Designing a minibinder against Sporocytophaga ferredoxin

The target is ferredoxin from Sporocytophaga.

Target sequence: MVNQDELIEILSACSVVCKKCAAACLMENNFEKYSICARLNLDCAGITNITGELSVRGSAVLYKQLEVCIEICRLCAEECENHPEIPLCKSCAEICYRCQRDCESYNHQHSI

Starting binder sequence: SSWLRRARRKAREHLRSARARYRRIRASGSGSPASRRELRRIARLMELLRPILRMIEALEDAA

This is the structural model for those sequences.
């Protein structure tokens, strides 16, 4: 069971980790190999941030936004798994999967 | 932090390299399909690099 404070906390943490992972992708000499990973992490960072803001405001569109957030977290986590040579990608995949699960749980509990 | 400073320097390096190559292809005057594809590819890379650089700078400022 995930409450609002826990949801906001995981969204914020995921956003920060995705920002760092996007930066880590660019630190590679052949960074173009990681361009998809960098883009997904950039998108995930923005989407998780706005989802947190909507949760704080009790937005009428929060539950639709949670569906988008669940999708980007899954895509980002799956892409990060493709790059185990970047240590931050492992941490990023883990937090994105956790964020996905917490968003799913919250959405299920409150969308009735 | 030293990691964020390294990330900023690397991102700036990548952006500068992409922009220099873009300018060289433009200066060559070639209008070939291959040249146009390469210019579009580099433009998309710069569109990725710029927001990530801004993000790194924001993280560095908050530290």
């Amino acid at each position: 069971m995930v409450n609002q404070d826990e949801l906001i906390e995981i969204l914020s943490a995921c956003s920060v980790v995705c920002k760092k992972c996007a930066a880590a992708c660019l630190m590679e000499n052949n960074f173009e190999k990681y361009s998809i990973c960098a883009r997904l992490n950039l998108d995930c960072a923005g989407i998780t941030n706005i989802t947190g803001e909507l949760s704080v405001r009790g937005s009428a569109v929060l539950y639709k936004q949670l569906e988008v957030c669940i999708e980007i977290c899954r895509l980002c986590a799956e892409e990060c798994e493709n790059h185990p040579e970047i240590p931050l990608c492992k941490s990023c995949a883990e937090i994105c999967y956790r964020c996905q699960r917490d968003c799913e749980s919250y959405n299920h509990q409150h969308s009735i | 932090s030293s990691w964020l400073r390294r990330a900023r320097r690397k991102a700036r390096e990548h952006l500068r390299s992409a922009r220099a190559r873009y300018r060289r292809i433009r200066a060559s005057g070639s209008g070939s399909p291959a040249s146009r594809r390469e210019l579009r590819r580099i433009a998309r890379l710069m569109e990725l690099l710029r927001p990530i650089l801004r993000m790194i700078e924001a993280l560095e400022d908050a530290a």

Nothing here was measured: every structure and every effect on binding is a computed prediction.

Problem. How does a mutant with binder alanine 7 to valine bind, compared with the starting design?

Solution. It is predicted to bind more weakly, so the start remains the running best. Ala7, in the binder's first helix, rests against the target's Met27. Valine also reaches the target's Ala23 and Leu26, but binder Trp3 loses Met27 and binder Ile52 loses Ala22. The branched side chain may crowd a snug site.

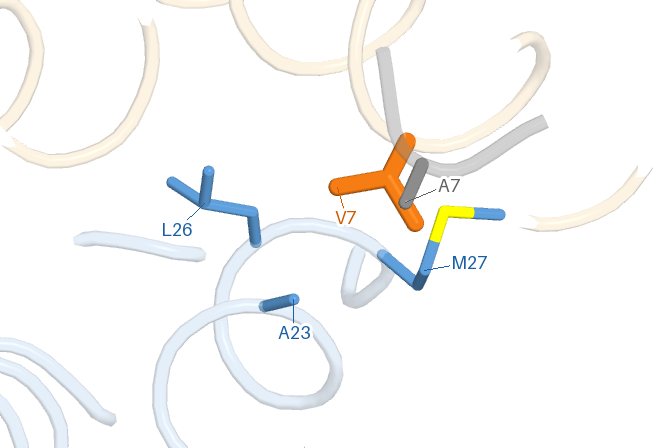
Alanine 7 to valine beside target Ala23, Leu26 and Met27, with the old side chain gray, the new one orange and target residues blue. These views use one predicted model apiece and draw its polar contacts as dashes; some don't hold up in repeat predictions, and the text doesn't count them.

Problem. Does the binder do better with tryptophan 3 to threonine, arginine 6 to valine and arginine 41 to histidine?

Solution. No, the prediction is worse. Trp3 covers the target's Lys20, Ala23, Ala24, Met27 and Leu88, whereas threonine only grazes Met27. Val6 leans more firmly on Met27, but His41, in the second helix, loses arginine's salt bridge to the target's Glu32. Either loss could explain the decline.

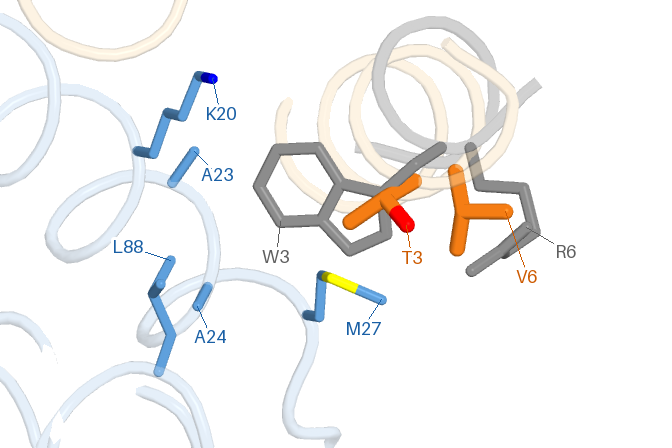
Tryptophan 3 to threonine and arginine 6 to valine, with target Lys20, Ala23, Ala24, Met27 and Leu88.

Problem. If we introduce tryptophan 3 to tyrosine, leucine 48 to glutamate and isoleucine 52 to phenylalanine, should we expect improvement?

Solution. No, expect a steep decline, with no reliable placement on the target. In the running best, Leu48 lies against the target's Ser35, Ala38 and Arg39, and Ile52 against its Ala22, Leu26 and Leu42. Burying a charge and a bulky ring there could be costly, though we cannot separate the swaps.

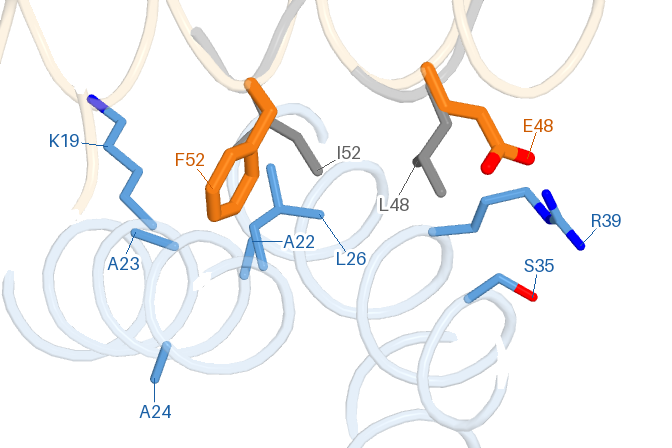
Isoleucine 52 to phenylalanine and leucine 48 to glutamate, overlaid on the earlier pose near target Ala22, Leu26, Ser35 and Arg39.

Problem. Is complex formation favored by tryptophan 3 to aspartate, lysine 10 to tryptophan and isoleucine 56 to valine?

Solution. It is predicted to be strongly disfavored, and the binder's position becomes uncertain. Aspartate replaces a broad ring with a small charge, tryptophan removes the amine that hydrogen-bonds to the target's Asn29, and valine shortens the side chain touching its Ala23. Any of these might contribute.

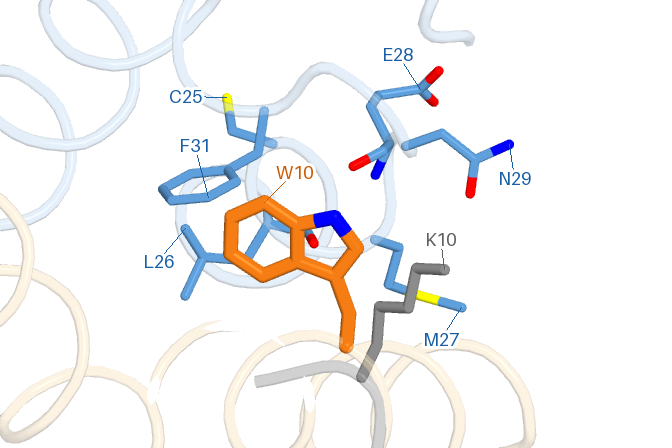
Lysine 10 to tryptophan, overlaid on the earlier pose near target Leu26, Met27, Glu28 and Asn29.

Problem. Are lysine 10 to glutamate, leucine 48 to arginine and isoleucine 56 to phenylalanine likely to strengthen binding?

Solution. No, they are predicted to weaken it greatly, and no trustworthy arrangement emerges. Glu10 reverses a charge near the target's Glu28, Arg48 brings a positive charge toward its Arg39, and Phe56 adds bulk over its Ala23. Repulsion and crowding are plausible, but remain guesses.

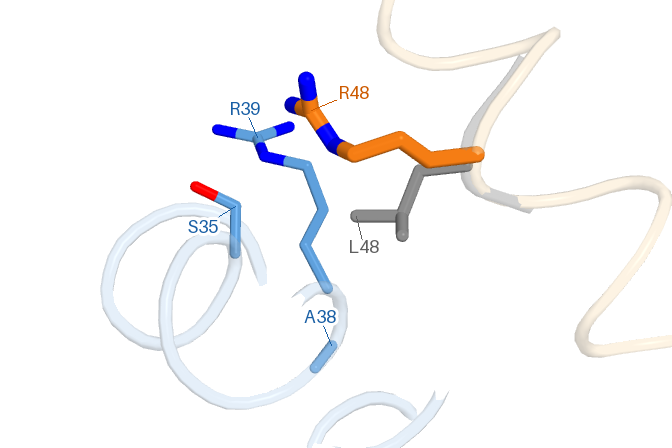
Leucine 48 to arginine, overlaid on the earlier pose beside target Ser35, Ala38 and Arg39.

Problem. What consequence do arginine 6 to lysine, lysine 10 to glutamate and leucine 45 to phenylalanine have?

Solution. Predicted binding becomes much weaker. Glu10 touches the target's Leu26 and Met27 but lacks the hydrogen bond to Asn29, and binder His14 loses its bond to the Glu28 backbone. Trp3 also leaves the target's Ala24 and Leu88. Lys6 makes only glancing contact, while Phe45 adds the target's Phe31. A disturbed hold on the target's loop may outweigh that gain.

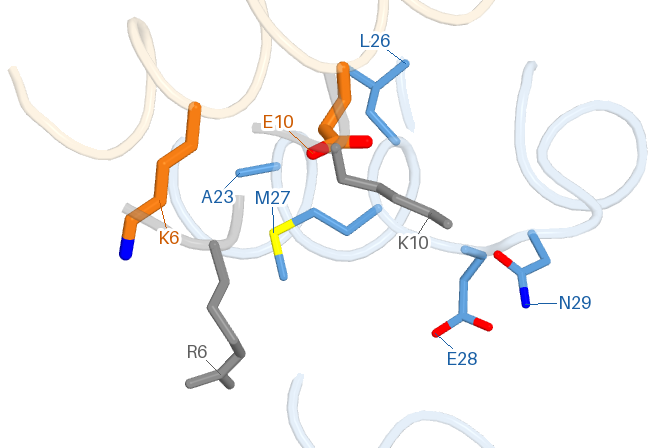
Lysine 10 to glutamate and arginine 6 to lysine, with target Ala23, Leu26, Met27, Glu28 and Asn29.

Problem. How does the mutant with arginine 6 to isoleucine, alanine 11 to proline and arginine 41 to methionine compare with the running best?

Solution. It is predicted to bind far more weakly, with no dependable docking. Proline lacks the backbone hydrogen a helix needs, so at position 11 it may distort the first helix. Methionine also cannot keep the salt bridge to the target's Glu32.

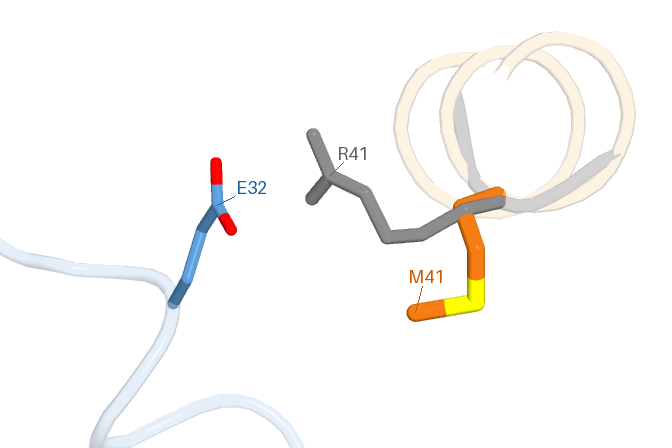
Arginine 41 to methionine, overlaid on the earlier pose beside target Glu32.

Problem. Does the binder hold the target better with arginine 44 to aspartate?

Solution. No, the prediction is about the same, and the swap is not kept. Neither side chain at this second-helix position touches the target consistently, which probably explains why reversing the charge matters so little. Elsewhere, binder Arg21 gains a salt bridge to the target's Glu32, while Trp3 loses Met27.

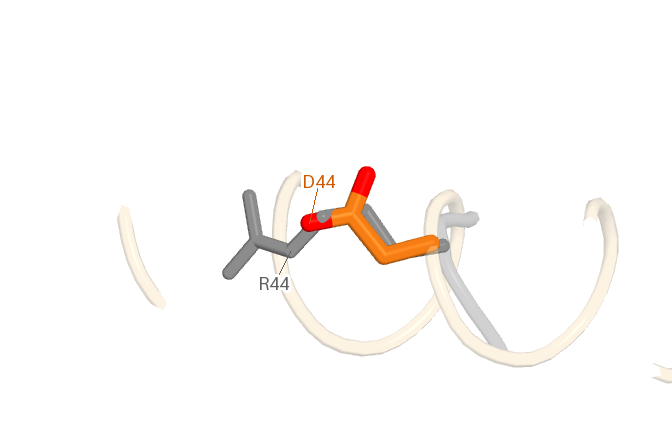
Arginine 44 to aspartate, with no target residue close enough to draw.

Problem. If we introduce histidine 14 to phenylalanine, should the binder improve?

Solution. No, expect a decline. His14, in the first helix, hydrogen-bonds to the target's backbone at Leu26 and Glu28 and nestles against Leu26 and Phe31. Phenylalanine keeps only the nonpolar contact with Leu26. Although binder Lys10 gains a bond to the target's Met27 backbone, histidine's ring nitrogens appear hard to replace.

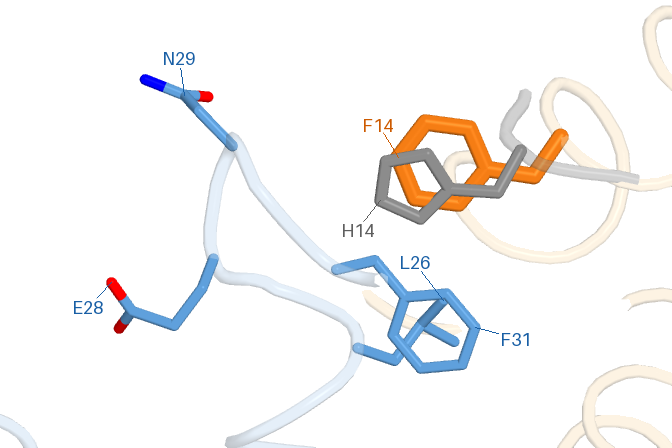
Histidine 14 to phenylalanine, with target Leu26, Glu28, Asn29 and Phe31.

Problem. Is complex formation favored or disfavored by alanine 11 to glycine?

Solution. It is predicted to be favored, and this mutant becomes the running best. Both residues merely brush the target's Leu26, so the changes lie elsewhere. Binder Ala7, Arg41 and Leu48 gain contact with the target's Ala23, Glu32 and Phe31 respectively, while Trp3 loses Met27 and Leu49 loses Leu26. Glycine usually destabilizes a helix, but removing the methyl group may let this one settle better against the target.

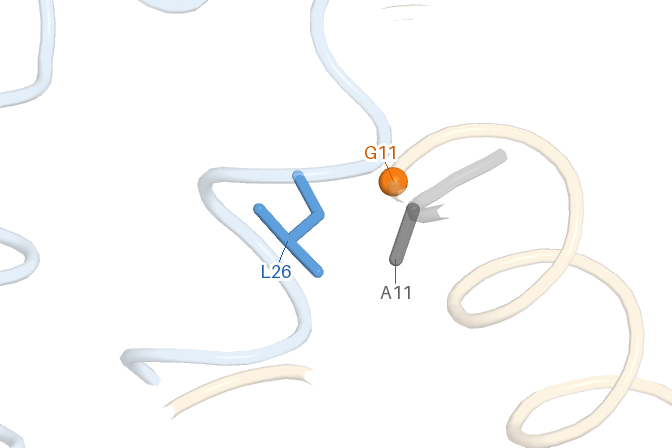
Alanine 11 to glycine beside target Leu26.

Problem. Is arginine 41 to lysine likely to strengthen binding?

Solution. No, it is predicted to be neutral, so arginine stays. Lysine preserves both the close contact and the salt bridge with the target's Glu32. Either long, positive side chain seems to serve.

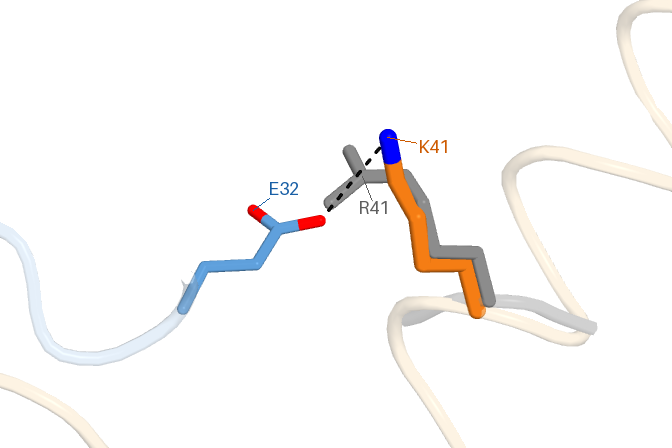
Arginine 41 to lysine beside target Glu32.

Problem. What follows from leucine 45 to phenylalanine, isoleucine 52 to proline and leucine 53 to isoleucine?

Solution. Binding is predicted to weaken. Phe45 keeps the target's Phe31 and Glu32, and Ile53 moves against its Leu26. Pro52 retains Leu26 and Leu42 but loses Ala22, and binder Trp3 slips off the target's Ala24 and Leu88. Strain from proline in the second helix is a reasonable suspect, though it is not tested alone.

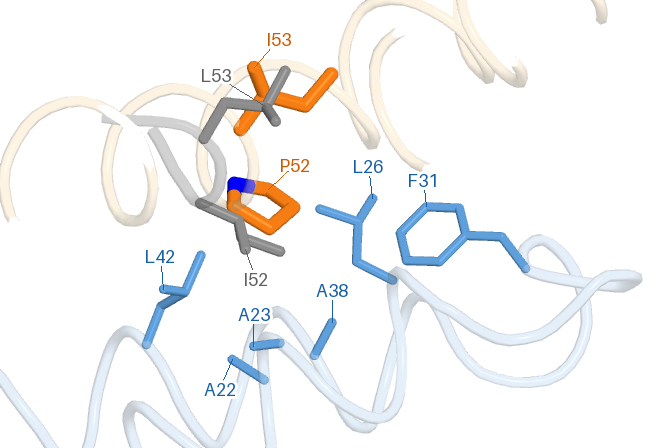
Isoleucine 52 to proline and leucine 53 to isoleucine, with target Ala22, Leu26, Phe31 and Leu42.

Problem. How does the mutant with alanine 7 to serine, lysine 10 to arginine and proline 51 to alanine compare with the running best?

Solution. It is predicted to bind more tightly, and all three swaps are carried forward. Ser7 gives up the target's Met27 but hydrogen-bonds to the Ala23 backbone. Arg10 keeps the bond to Asn29 and adds one to the Met27 backbone. Ala51 largely withdraws from the target's Leu42, which binder Met55 picks up. Binder Arg21 pairs with Glu32, while Trp3 loses Ala24 and Leu88. New hydrogen bonds and a more regular second helix could both help, so the credit goes to the set.

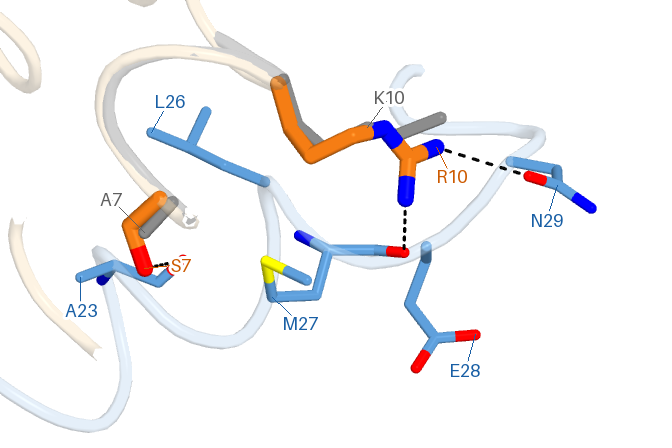
Lysine 10 to arginine and alanine 7 to serine, with target Ala23, Leu26, Met27, Glu28 and Asn29.

Problem. Does the binder do better with leucine 48 to arginine, isoleucine 52 to lysine and leucine 59 to methionine?

Solution. No, the prediction is far worse, and the model cannot place it with confidence. In the running best, Leu48 and Ile52 both meet the target's Phe31, and Ile52 also covers Leu26. Charges on this oily surface would probably be costly to bury. Methionine is a milder change for Leu59, which lies along the target's Lys19.

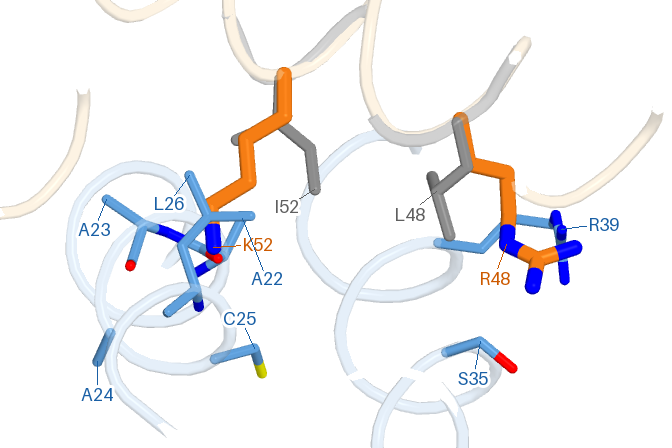
Leucine 48 to arginine and isoleucine 52 to lysine, overlaid on the earlier pose near target Ala22, Leu26, Ser35 and Arg39.

Problem. Should we expect improvement from tryptophan 3 to methionine, arginine 6 to phenylalanine and leucine 59 to tryptophan?

Solution. No, expect no meaningful change, and the running best stands. Met3 keeps the target's Lys20 but loses Ala23, Phe6 rests on Met27 as arginine does, and Trp59 extends from Lys19 to Lys20. These positions may tolerate varied large side chains, or gains and losses may cancel.

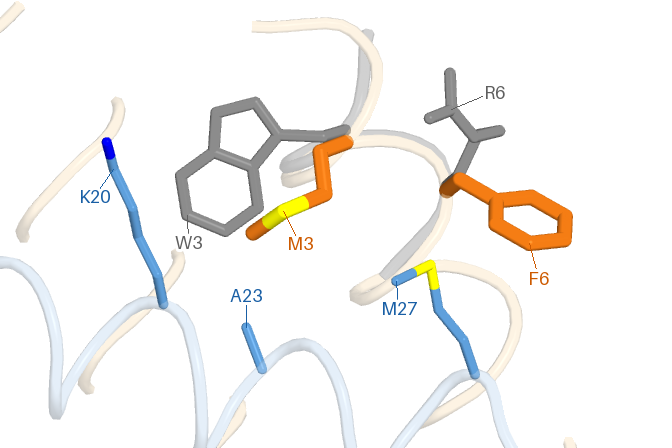
Tryptophan 3 to methionine and arginine 6 to phenylalanine, with target Lys20, Ala23 and Met27.

Problem. Is complex formation favored by tryptophan 3 to phenylalanine, serine 30 to aspartate and alanine 63 to glutamate?

Solution. It is predicted to be favored, and this becomes the running best. Phe3 holds the target's Lys20 and Ala23 and recovers Ala24, suggesting the smaller ring fits well. Position 30, in the connecting loop, and position 63, at the binder's end, make no lasting target contact before or after. Their negative charges might still help this arginine-rich binder, so phenylalanine cannot claim sole credit.

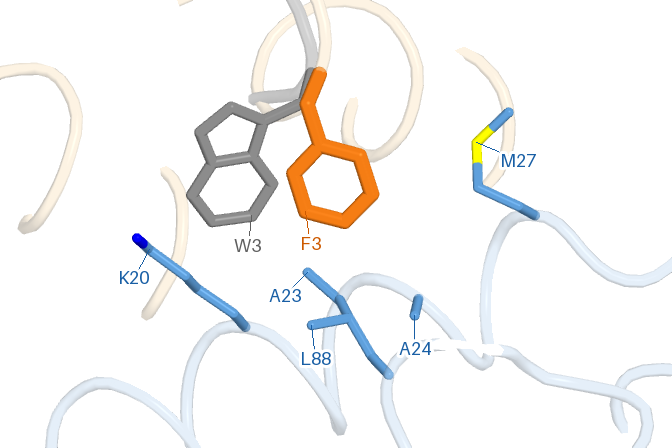
Tryptophan 3 to phenylalanine, with target Lys20, Ala23, Ala24, Met27 and Leu88.

Problem. Are arginine 6 to methionine, glycine 11 to serine and arginine 44 to leucine likely to strengthen binding?

Solution. No, they are predicted to weaken it sharply. Met6 keeps the target's Met27, Ser11 still skims Leu26, and Leu44 loses a faint touch on Arg39. Nearby, binder Ser7 loses Ala23, hydrogen bond included, and His14 loses its side-chain contact with Leu26. Added bulk at position 11 may shift the helix, which would fit glycine's advantage over alanine, but the swap is not isolated.

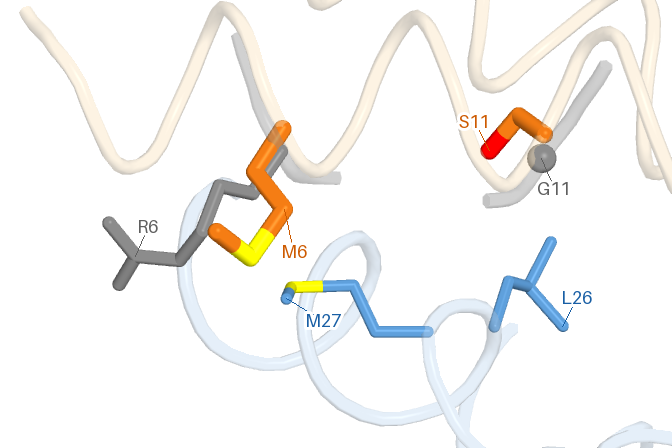
Arginine 6 to methionine and glycine 11 to serine, with target Leu26 and Met27.

Problem. What consequence does arginine 10 to valine have?

Solution. Predicted binding becomes weaker. Valine still touches the target's Met27 but cannot hydrogen-bond to Asn29. This lone swap suggests that position 10 needs the reach and polar tip that lysine and arginine share.

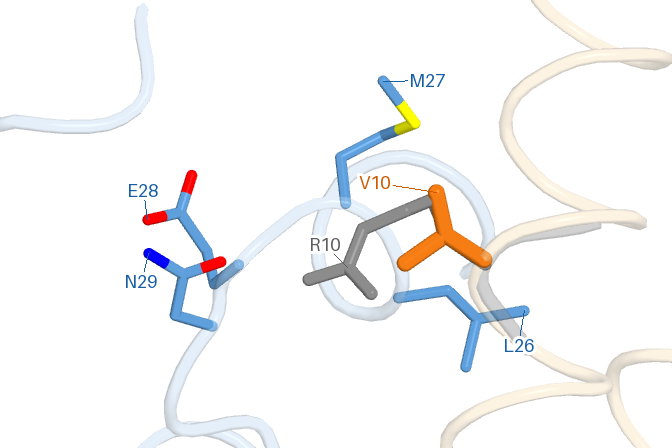
Arginine 10 to valine, with target Leu26, Met27, Glu28 and Asn29.

Problem. How does the arginine 44 to tyrosine mutant compare with the running best?

Solution. It is predicted to bind about equally well and is not adopted. Tyrosine hydrogen-bonds to the target's Arg39, which arginine only grazes. Binder Phe3 gains the target's Leu88, while Leu48 loses Ala38. A hydrogen bond at the rim may gain little because water competes for it.

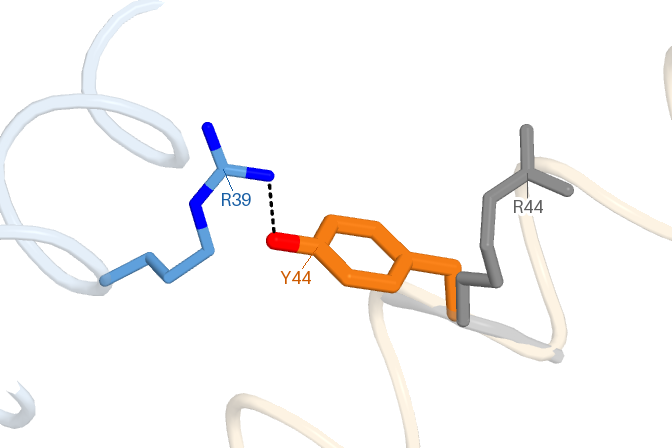
Arginine 44 to tyrosine beside target Arg39.

The best design overall carries Phe3, Ser7, Arg10, Gly11, Asp30, Ala51 and Glu63. It is predicted to bind far better than the start, with a confidently modelled interface.

Final binder sequence: SSFLRRSRRRGREHLRSARARYRRIRASGDGSPASRRELRRIARLMELLRAILRMIEALEDAE

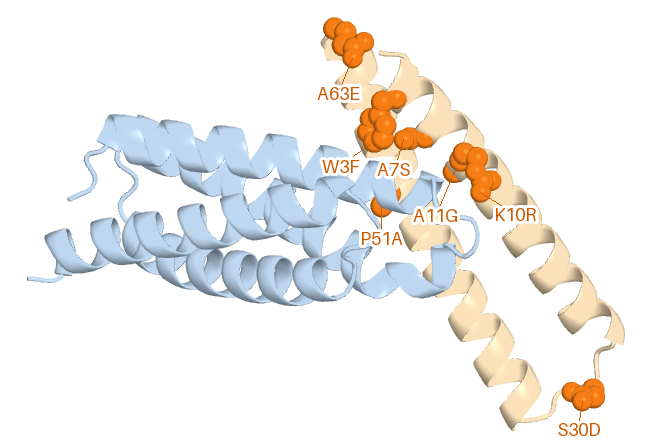
The final complex, with the target pale blue, the binder pale orange and side chains that differ from the start as orange spheres.

What does this target want from a binder? Along the first helix, the predictions favor a large nonpolar residue such as Phe3 over the target's Lys20, Ala23 and Ala24, then small residues at 7 and 11, where serine and glycine serve best among those tried. They favor hydrogen-bond donors where the target's helix turns into a loop: Arg10 for Asn29, and His14 for the Leu26 and Glu28 backbone. Positive side chains at binder positions 21 and 41 meet the target's Glu32, with lysine as good as arginine at 41.

Along the second helix, the favored design keeps nonpolar residues at 45, 48, 49 and 52 over the target's Leu26, Phe31, Ala38 and Leu42. Binder Met55, Ile56 and Leu59 extend that surface to the target's Lys19 and Ala23. Position 44 appears to matter little.

The predictions argue against valine at 7 or 10 and phenylalanine at 14, each tested alone. Less certainly, since they come only in combinations, they also argue against a short polar residue at 3, glutamate at 10, charges at 48 or 52, an uncharged residue at 41, and proline within either helix.